Designing a minibinder against phosphoribosyl-AMP cyclohydrolase 2

The target was phosphoribosyl-AMP cyclohydrolase 2 from Pseudomonas fluorescens.

Target sequence: MIRRPPLSLLDLEAAPLGSRWALTAVLDALPWNSDGLIAAIAQQHDSGEVLMLAWMNRQALGETLASGQACYWSRSRRCLWRKGESSGHRQRLIEARLDCDGDAVLLLVDQQGPACHTGRPNCFYNAIRDGAVEVISSPLKDSRHDS

Starting minibinder, 72 residues long: GDPGEDPEVVEQAIAEADAYYADLARRLSLEPARLYLAIVEAEPEPDSAQERIQYRAVLRQLRARIAELEAQ

Here is the predicted structure of the unmutated complex.
Amino acid sequence: MIRRPPLSLLDLEAAPLGSRWALTAVLDALPWNSDGLIAAIAQQHDSGEVLMLAWMNRQALGETLASGQACYWSRSRRCLWRKGESSGHRQRLIEARLDCDGDAVLLLVDQQGPACHTGRPNCFYNAIRDGAVEVISSPLKDSRHDS
Amino acid sequence: GDPGEDPEVVEQAIAEADAYYADLARRLSLEPARLYLAIVEAEPEPDSAQERIQYRAVLRQLRARIAELEAQ
């Protein structure tokens, strides 16, 4: 006998303000894609700047929540990607929020330095304008010359 | 050669994963460690040898840390 049906995101949709739900039960209900992933959007917590889009599997989300530092899943390398581990441009987690359908997570972060591997502040530097793609930002100038 | 077949590469990968998760777990208090463990335990062991190394290491190190913290 099942004592209650499995949690559905529709239950949260109907829930009153301030309702609390067990994290692991919600994670079990998420529509992880066929590779076990959901999209992850990083946003600078104070300015609201959207920094990047990446992917998380369940473990990446778990490590992010436990450590307080953003950890993604690299689809190409098929391994965890601890953002800024080499460069120092880490993303300290302020808060994580699931979208209403649970297929994406928003990370409010305190981004250290540029978020993009190109050295740009964010990864959305190719704007679609007037029938073309326009580059709208440059890498932040590396003023660290050994002079 | 294939990293999954070279015993020396596999042994190094295991040691590196254990070292990483031991260090991460050392920085966790009890509730974050329990949360991370609960999240990982909910999934079956991966099929890939490389992913399995990571999976086993995180479980091993979180369980050890939790046991240590519970004994204090």

Every structure and binding outcome described here was predicted by computation, not measured.

Step 1, Ala42Tyr in the binder's second helix, was predicted to weaken binding. Alanine had only grazed the target's Asp28 and Arg58, and the larger tyrosine rested against both. Elsewhere, binder Tyr21 gained a hydrogen bond to target Glu63, while binder Tyr36 lost its hold on target Gln59. These mixed changes offered no clear cause, and the starting design remained the current lead.

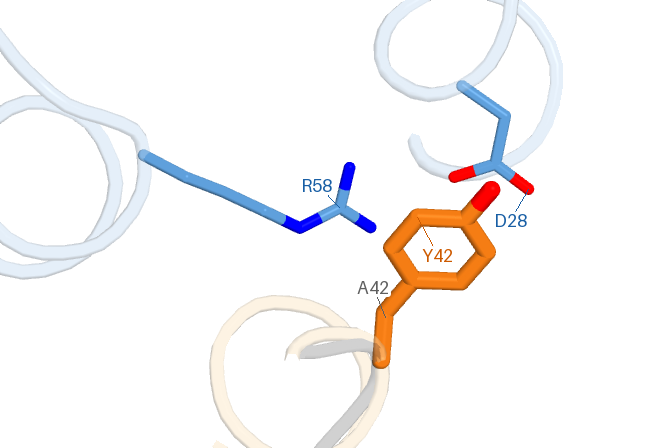
Ala42Tyr beside target Asp28 and Arg58, with the old side chain in gray, the new one in orange and target residues in blue. These views use one predicted model apiece and draw its polar contacts as dashes; the text goes by what most predictions agree on, which may be fewer bonds.

Step 2, Tyr36Phe in the second helix, was predicted to improve binding. Removing the hydroxyl cost hydrogen bonds to target Gln59 and Glu63, but the ring still lay across Gly62, Glu63 and Ala66 on a target helix. Binder Tyr21 picked up a hydrogen bond to Glu63, and binder Leu24 reached target Ser67. The ring was probably the useful part, with Tyr21 able to take over the polar role at Glu63. This variant became the current lead.

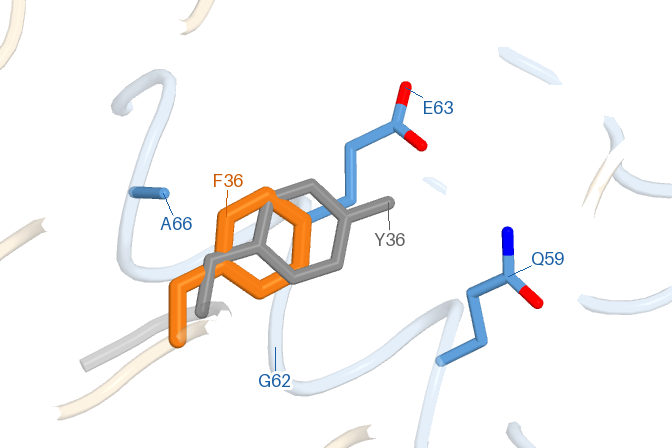
Tyr36Phe with target Gln59, Gly62, Glu63 and Ala66.

In step 3, Glu43Trp in the loop after the second helix left predicted binding about the same. Glutamate had leaned on target Arg58 and hydrogen-bonded to its backbone. Tryptophan gave up that bond and extended to target Trp32 and Gly36, while the side chains of binder Ile39 and Ala42 came away from Arg58. Gains and losses may have cancelled, and the substitution was not kept.

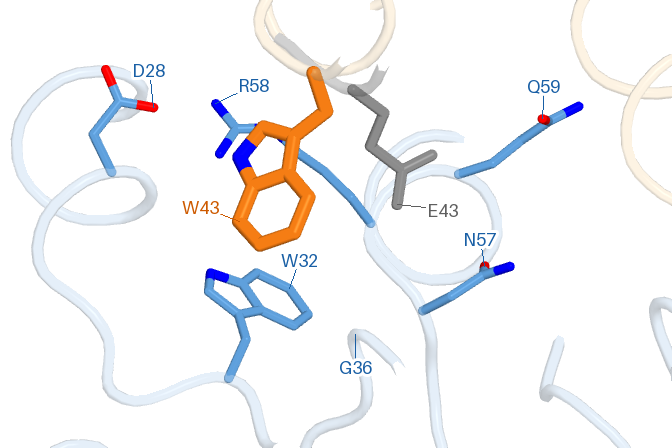
Glu43Trp among target residues including Trp32, Gly36 and Arg58.

Step 4, Tyr20Val in the first helix, was expected to hurt. Tyrosine had lain against the target's Glu63 and Arg82 and hydrogen-bonded to both, whereas valine scarcely reached Arg82. Binder Gln54 lost its hydrogen bond to that arginine too. A short, nonpolar side chain seemed a poor match for this charged pair, and Tyr20 stayed.

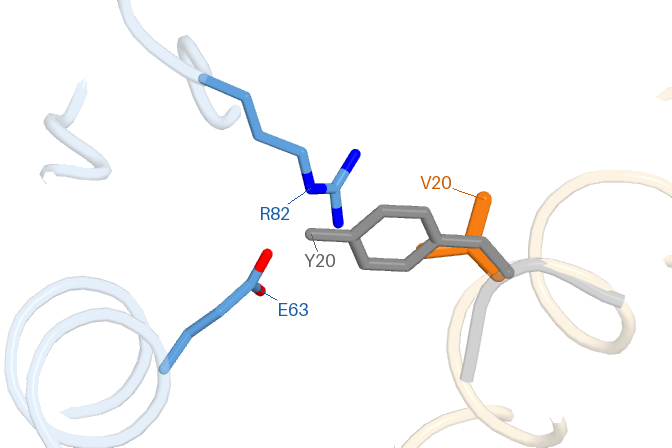
Tyr20Val next to target Glu63 and Arg82.

With Phe36Ile in the second helix, step 5 gave lower predicted affinity. Isoleucine still touched target Gly62 and Ala66 but exchanged Glu63 for Leu65. Around it, binder Leu24 lost contact with Glu63 and binder Ile39 with Gly62, although each found another partner. Glycine leaves a shallow spot on a helix surface, which a flat ring may cover better than a branched side chain. The current lead kept phenylalanine.

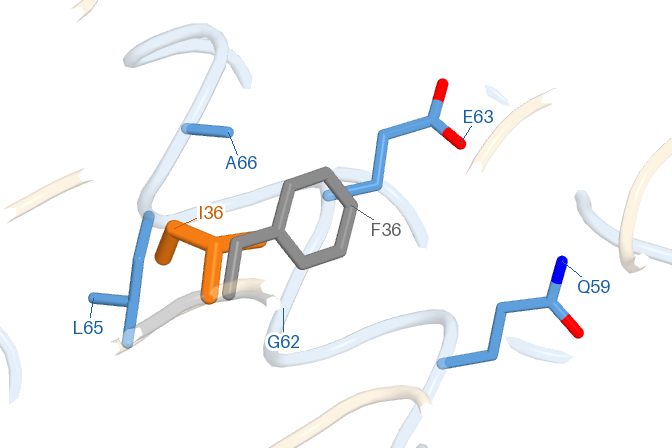
Phe36Ile with target Gln59, Gly62, Glu63, Leu65 and Ala66.

Step 6, Gln12Met in the first helix, made no appreciable difference to predicted binding. Neither glutamine nor methionine made lasting contact with the target, so the more hydrophobic side chain presumably had no target surface to bury itself against. The substitution was set aside.

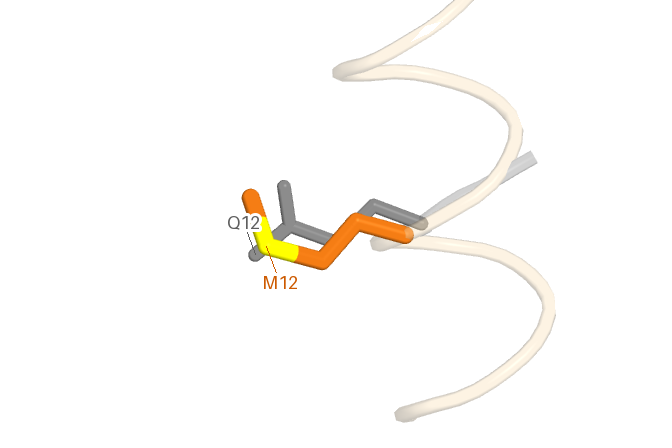
Gln12Met, with no target residue near enough to be drawn.

In step 7, Gln54Phe in the third helix was predicted to impair binding. Glutamine had hydrogen-bonded to target Arg82 through its side chain and to target Gln59 through its backbone. Phenylalanine merely brushed those residues, and binder Tyr21 also lost its bond to Gln59. The bulky ring apparently displaced polar interactions without finding a snug fit, so it was dropped.

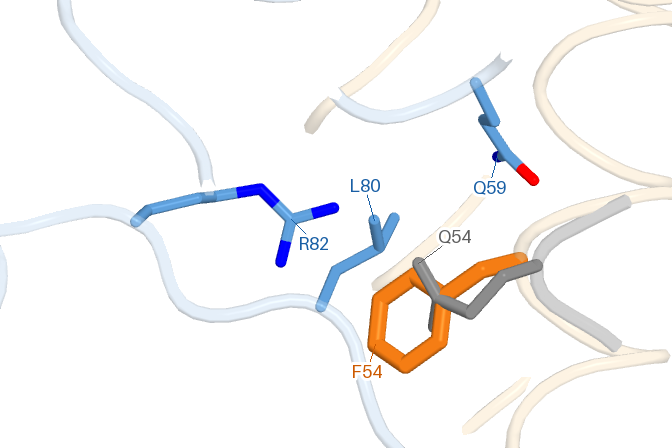
Gln54Phe near target Gln59, Leu80 and Arg82.

Step 8 introduced Tyr21Lys in the first helix, and predicted binding was far weaker. Tyrosine had hydrogen-bonded to the target's Gln59, Glu63 and Arg82 while resting on Glu63. With lysine, the binder could not be placed reliably on the target. Lysine can pair with glutamate in principle, but it has no ring, cannot accept a hydrogen bond and might be repelled by Arg82. Tyr21 was retained.

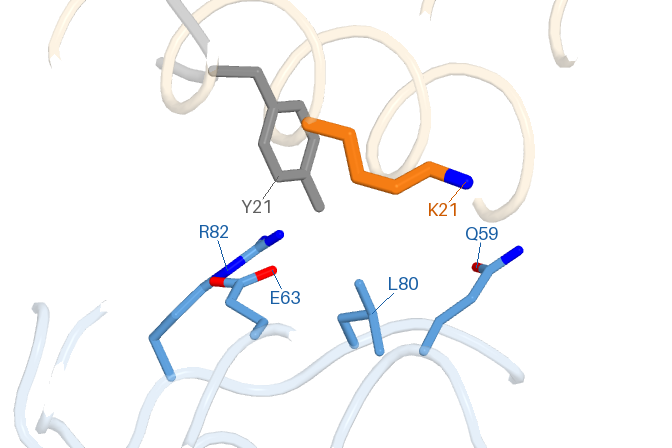
Tyr21Lys with target Gln59, Glu63, Leu80 and Arg82.

Step 9, Leu35Tyr in the second helix, was expected to hurt badly. Leucine had made a hydrophobic contact with target Leu23, while tyrosine found no stable partner on the target. The longer ring with its polar tip may not have fitted the space, though the lost contact alone hardly explained so large an effect. The current lead was unchanged.

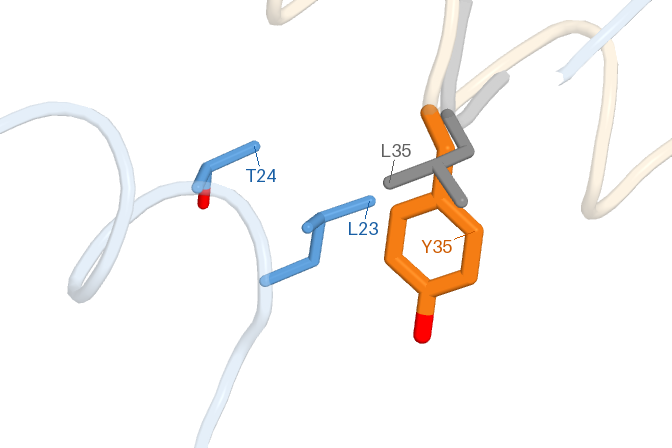
Leu35Tyr beside target Leu23 and Thr24.

After Tyr20Gln in the first helix, step 10, predicted affinity was much lower. Glutamine kept a hydrogen bond to target Arg82 and added one to target Glu85, but it lost the bond to target Glu63 and the ring's close fit against Glu63 and Arg82. This suggested that hydrogen bonding alone could not replace what tyrosine offered here, and the variant was discarded.

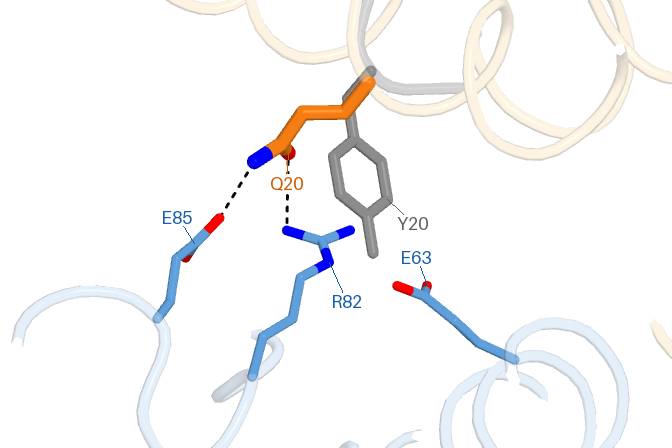
Tyr20Gln with target Glu63, Arg82 and Glu85.

Step 11, Gln54Ser in the third helix, left predicted affinity essentially level. Serine lacked glutamine's hydrogen bond to target Arg82 but still bonded to target Gln59. Set beside the phenylalanine result, this implied that the position tolerated a smaller polar residue and that its bond to Arg82 was dispensable. With nothing gained, Gln54 stayed.

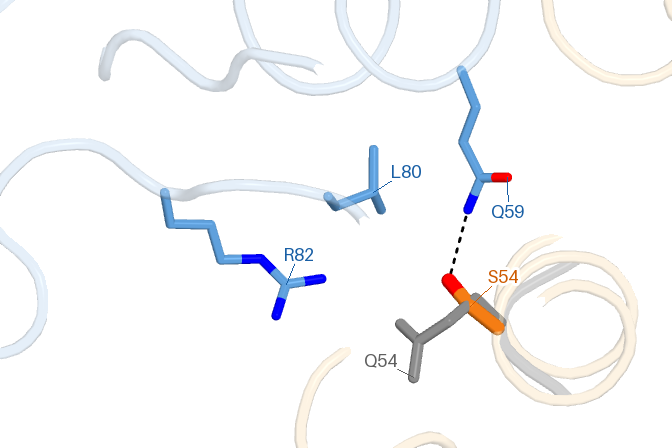
Gln54Ser near target Gln59, Leu80 and Arg82.

In step 12, Leu24Asn in the first helix was predicted to weaken binding sharply. Leucine had nestled against target Glu63 and Ser67, and the asparagine variant gave no dependable bound arrangement to compare. Asparagine is polar and less comfortable in a helix, so it may have disturbed both the contact surface and the helix supporting it. Leucine was kept.

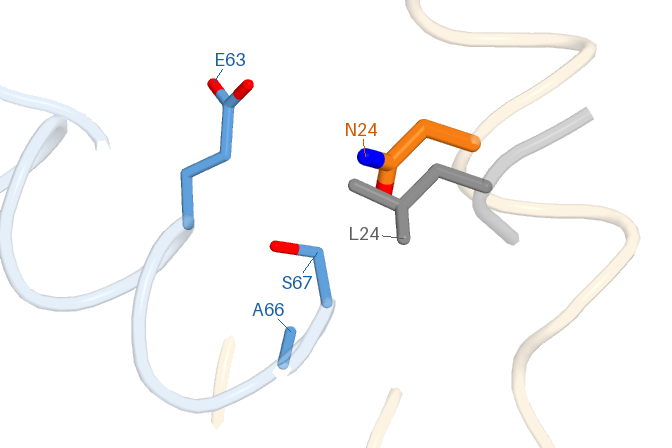
Leu24Asn with target Glu63, Ala66 and Ser67.

Step 13 brought Val58Gln in the third helix, and predicted binding was weaker. Valine had only skimmed target Gln59, and glutamine formed a hydrogen bond to it. However, binder Tyr21 and the backbone of binder Gln54 both lost their bonds to that same residue. The newcomer may have competed for a partner that was already occupied, and it was not carried forward.

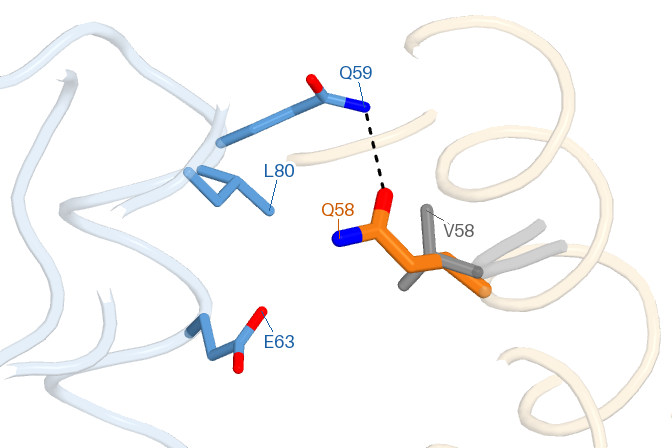
Val58Gln beside target Gln59, Glu63 and Leu80.

Step 14, Leu24Phe in the first helix, was predicted to impair binding severely. Phenylalanine preserved leucine's contacts with target Glu63 and Ser67 and added target Ala66, so the contacts did not account for the result. One possibility was that the site needed leucine's size and shape as well as its hydrophobicity. Leu24 again stayed.

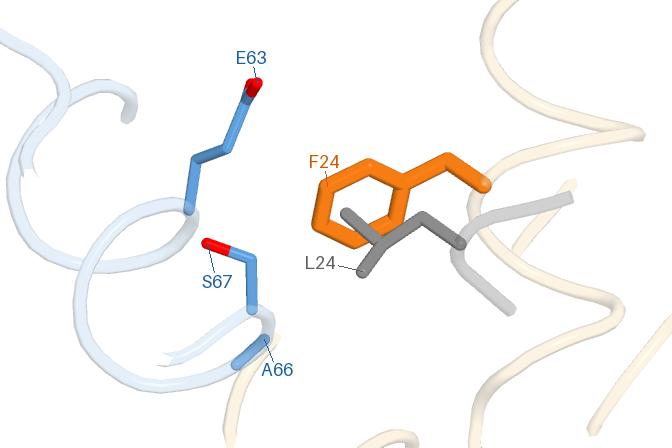
Leu24Phe with target Glu63, Ala66 and Ser67.

With Phe36Ser in the second helix, step 15 produced far lower predicted affinity. The ring had covered target Gly62, Glu63 and Ala66, and with serine the binder's placement became uncertain. A small polar side chain probably left that patch uncovered, consistent with the milder setback from isoleucine, which had offered some hydrophobic bulk. The substitution was rejected.

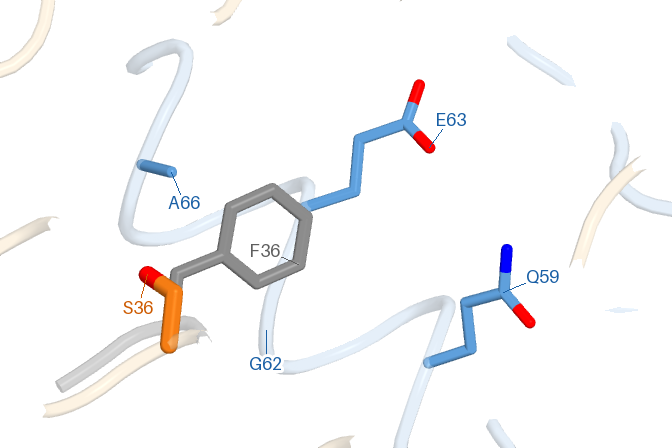
Phe36Ser laid onto the earlier design's pose, with target Gln59, Gly62, Glu63 and Ala66.

In step 16, Glu51Asp in the third helix was expected to hurt. Glutamate had touched target Trp73 and formed a salt bridge with target Arg78. The shorter aspartate kept only the Trp73 contact, and binder Glu43 lost its bond to the backbone of target Arg58. Holding a charge at the interface without a partner may have been costly. The current lead stood.

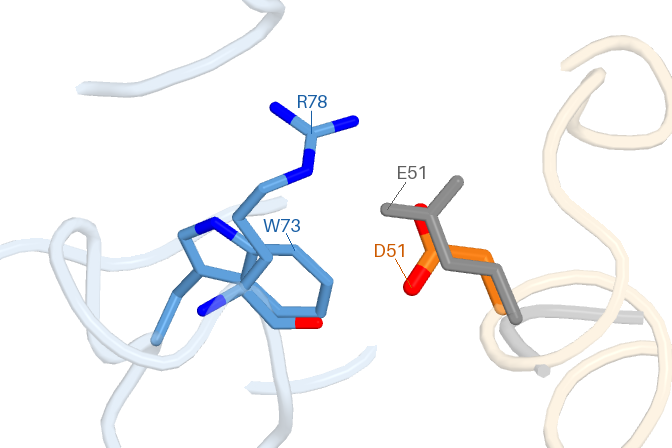
Glu51Asp next to target Trp73 and Arg78.

Step 17, Pro32Arg early in the second helix, was predicted to strengthen binding. Proline had no persistent target contact in the current lead, whereas arginine hydrogen-bonded to the backbone of target Leu65 and Ala66. Carbonyl groups near the end of a helix often lack partners, and a long, positively charged donor plausibly suited them. Arg32 joined Phe36 in the current lead.

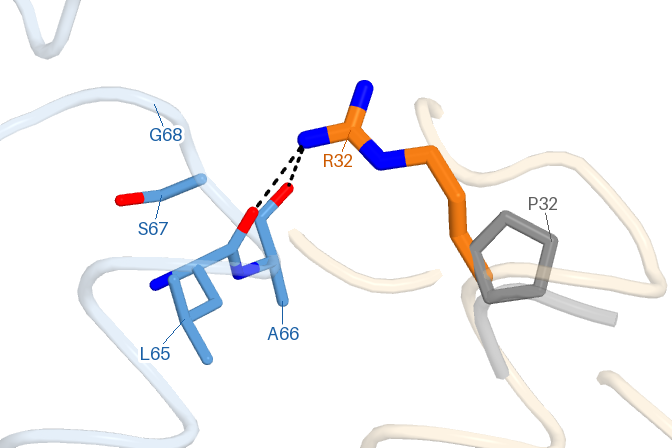
Pro32Arg with target Leu65, Ala66, Ser67 and Gly68.

Step 18 made the substitution Glu51Gly in the third helix, and predicted binding was far stronger. Glycine surrendered the contact with target Trp73 and the salt bridge to target Arg78, only grazing Arg78 and neighboring Cys79. Elsewhere, binder Val40 met target Gln59 and binder Glu43 hydrogen-bonded to target Asn57, while losses included the bond from binder Tyr21 to Gln59. Removing the acidic side chain, which aspartate had merely shortened, may have let the binder settle differently, but the contacts did not explain the size of the gain. This became the current lead.

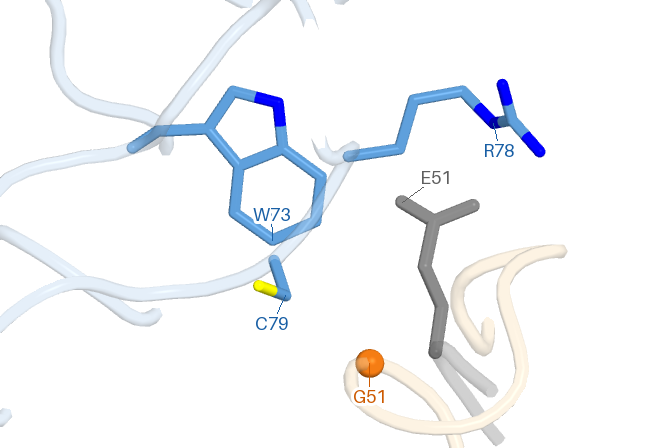
Glu51Gly near target Trp73, Arg78 and Cys79.

In step 19, Ser48Tyr in the loop before the third helix was predicted to weaken binding greatly. Serine had sat against target Arg78 and hydrogen-bonded to its backbone. Tyrosine kept the bond but leaned on target Trp73 instead. Despite some gains elsewhere, binder Glu43 lost its bonds to target Asn57 and the Arg58 backbone, hinting that the large ring had shifted the loop. Serine was retained.

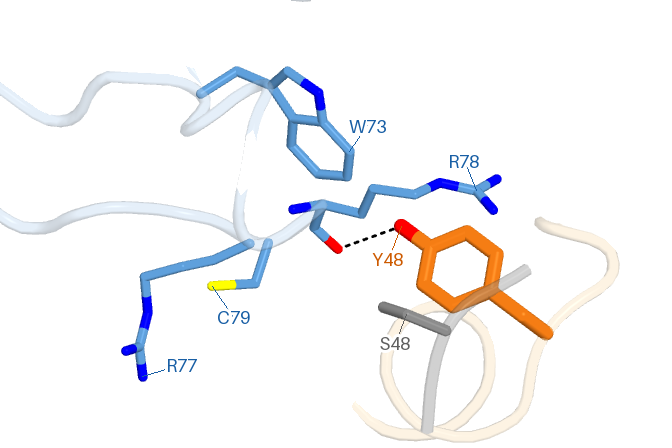
Ser48Tyr with target Trp73, Arg77, Arg78 and Cys79.

The best design overall came from step 18 and carried Tyr36Phe, Pro32Arg and Glu51Gly. Its predicted binding was far stronger than that of the starting design, and its interface was modelled with confidence.

Final sequence: GDPGEDPEVVEQAIAEADAYYADLARRLSLERARLFLAIVEAEPEPDSAQGRIQYRAVLRQLRARIAELEAQ

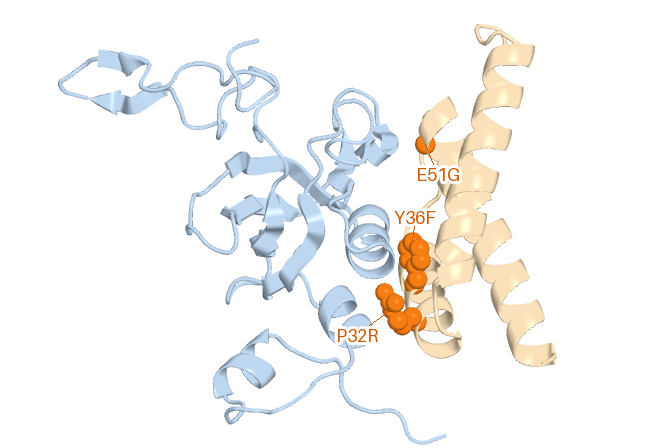
The whole final complex, with the target in pale blue, the binder in pale orange and side chains that differ from the start as orange spheres.

For this target, the predictions favored a closely fitted, largely hydrophobic face against the target helix running from Arg58 to Ser67. On the binder, that meant phenylalanine at 36 over target Gly62 and Ala66, leucine at 24 against target Ser67, and leucine at 35 against target Leu23. Binder Ile39 also contributed contacts, though it was never varied. Beside this face, the predictions favored tyrosines at binder positions 20 and 21, whose rings and hydroxyls engaged target Glu63 and Arg82.

Around the edges, the preferred binder residues were arginine at 32 to reach the target backbone, a small serine at 48 against target Arg78, and glycine over either acidic residue at 51. Position 54 accepted polar glutamine or serine. The predictions argued against aromatic replacements at 24, 35, 42, 48 and 54, against giving up the rings at 20, 21 and 36, and against asparagine at 24 or glutamine at 58. Overall, they favored side chains that fitted the available space, and an added contact or hydrogen bond did not by itself mean stronger predicted binding.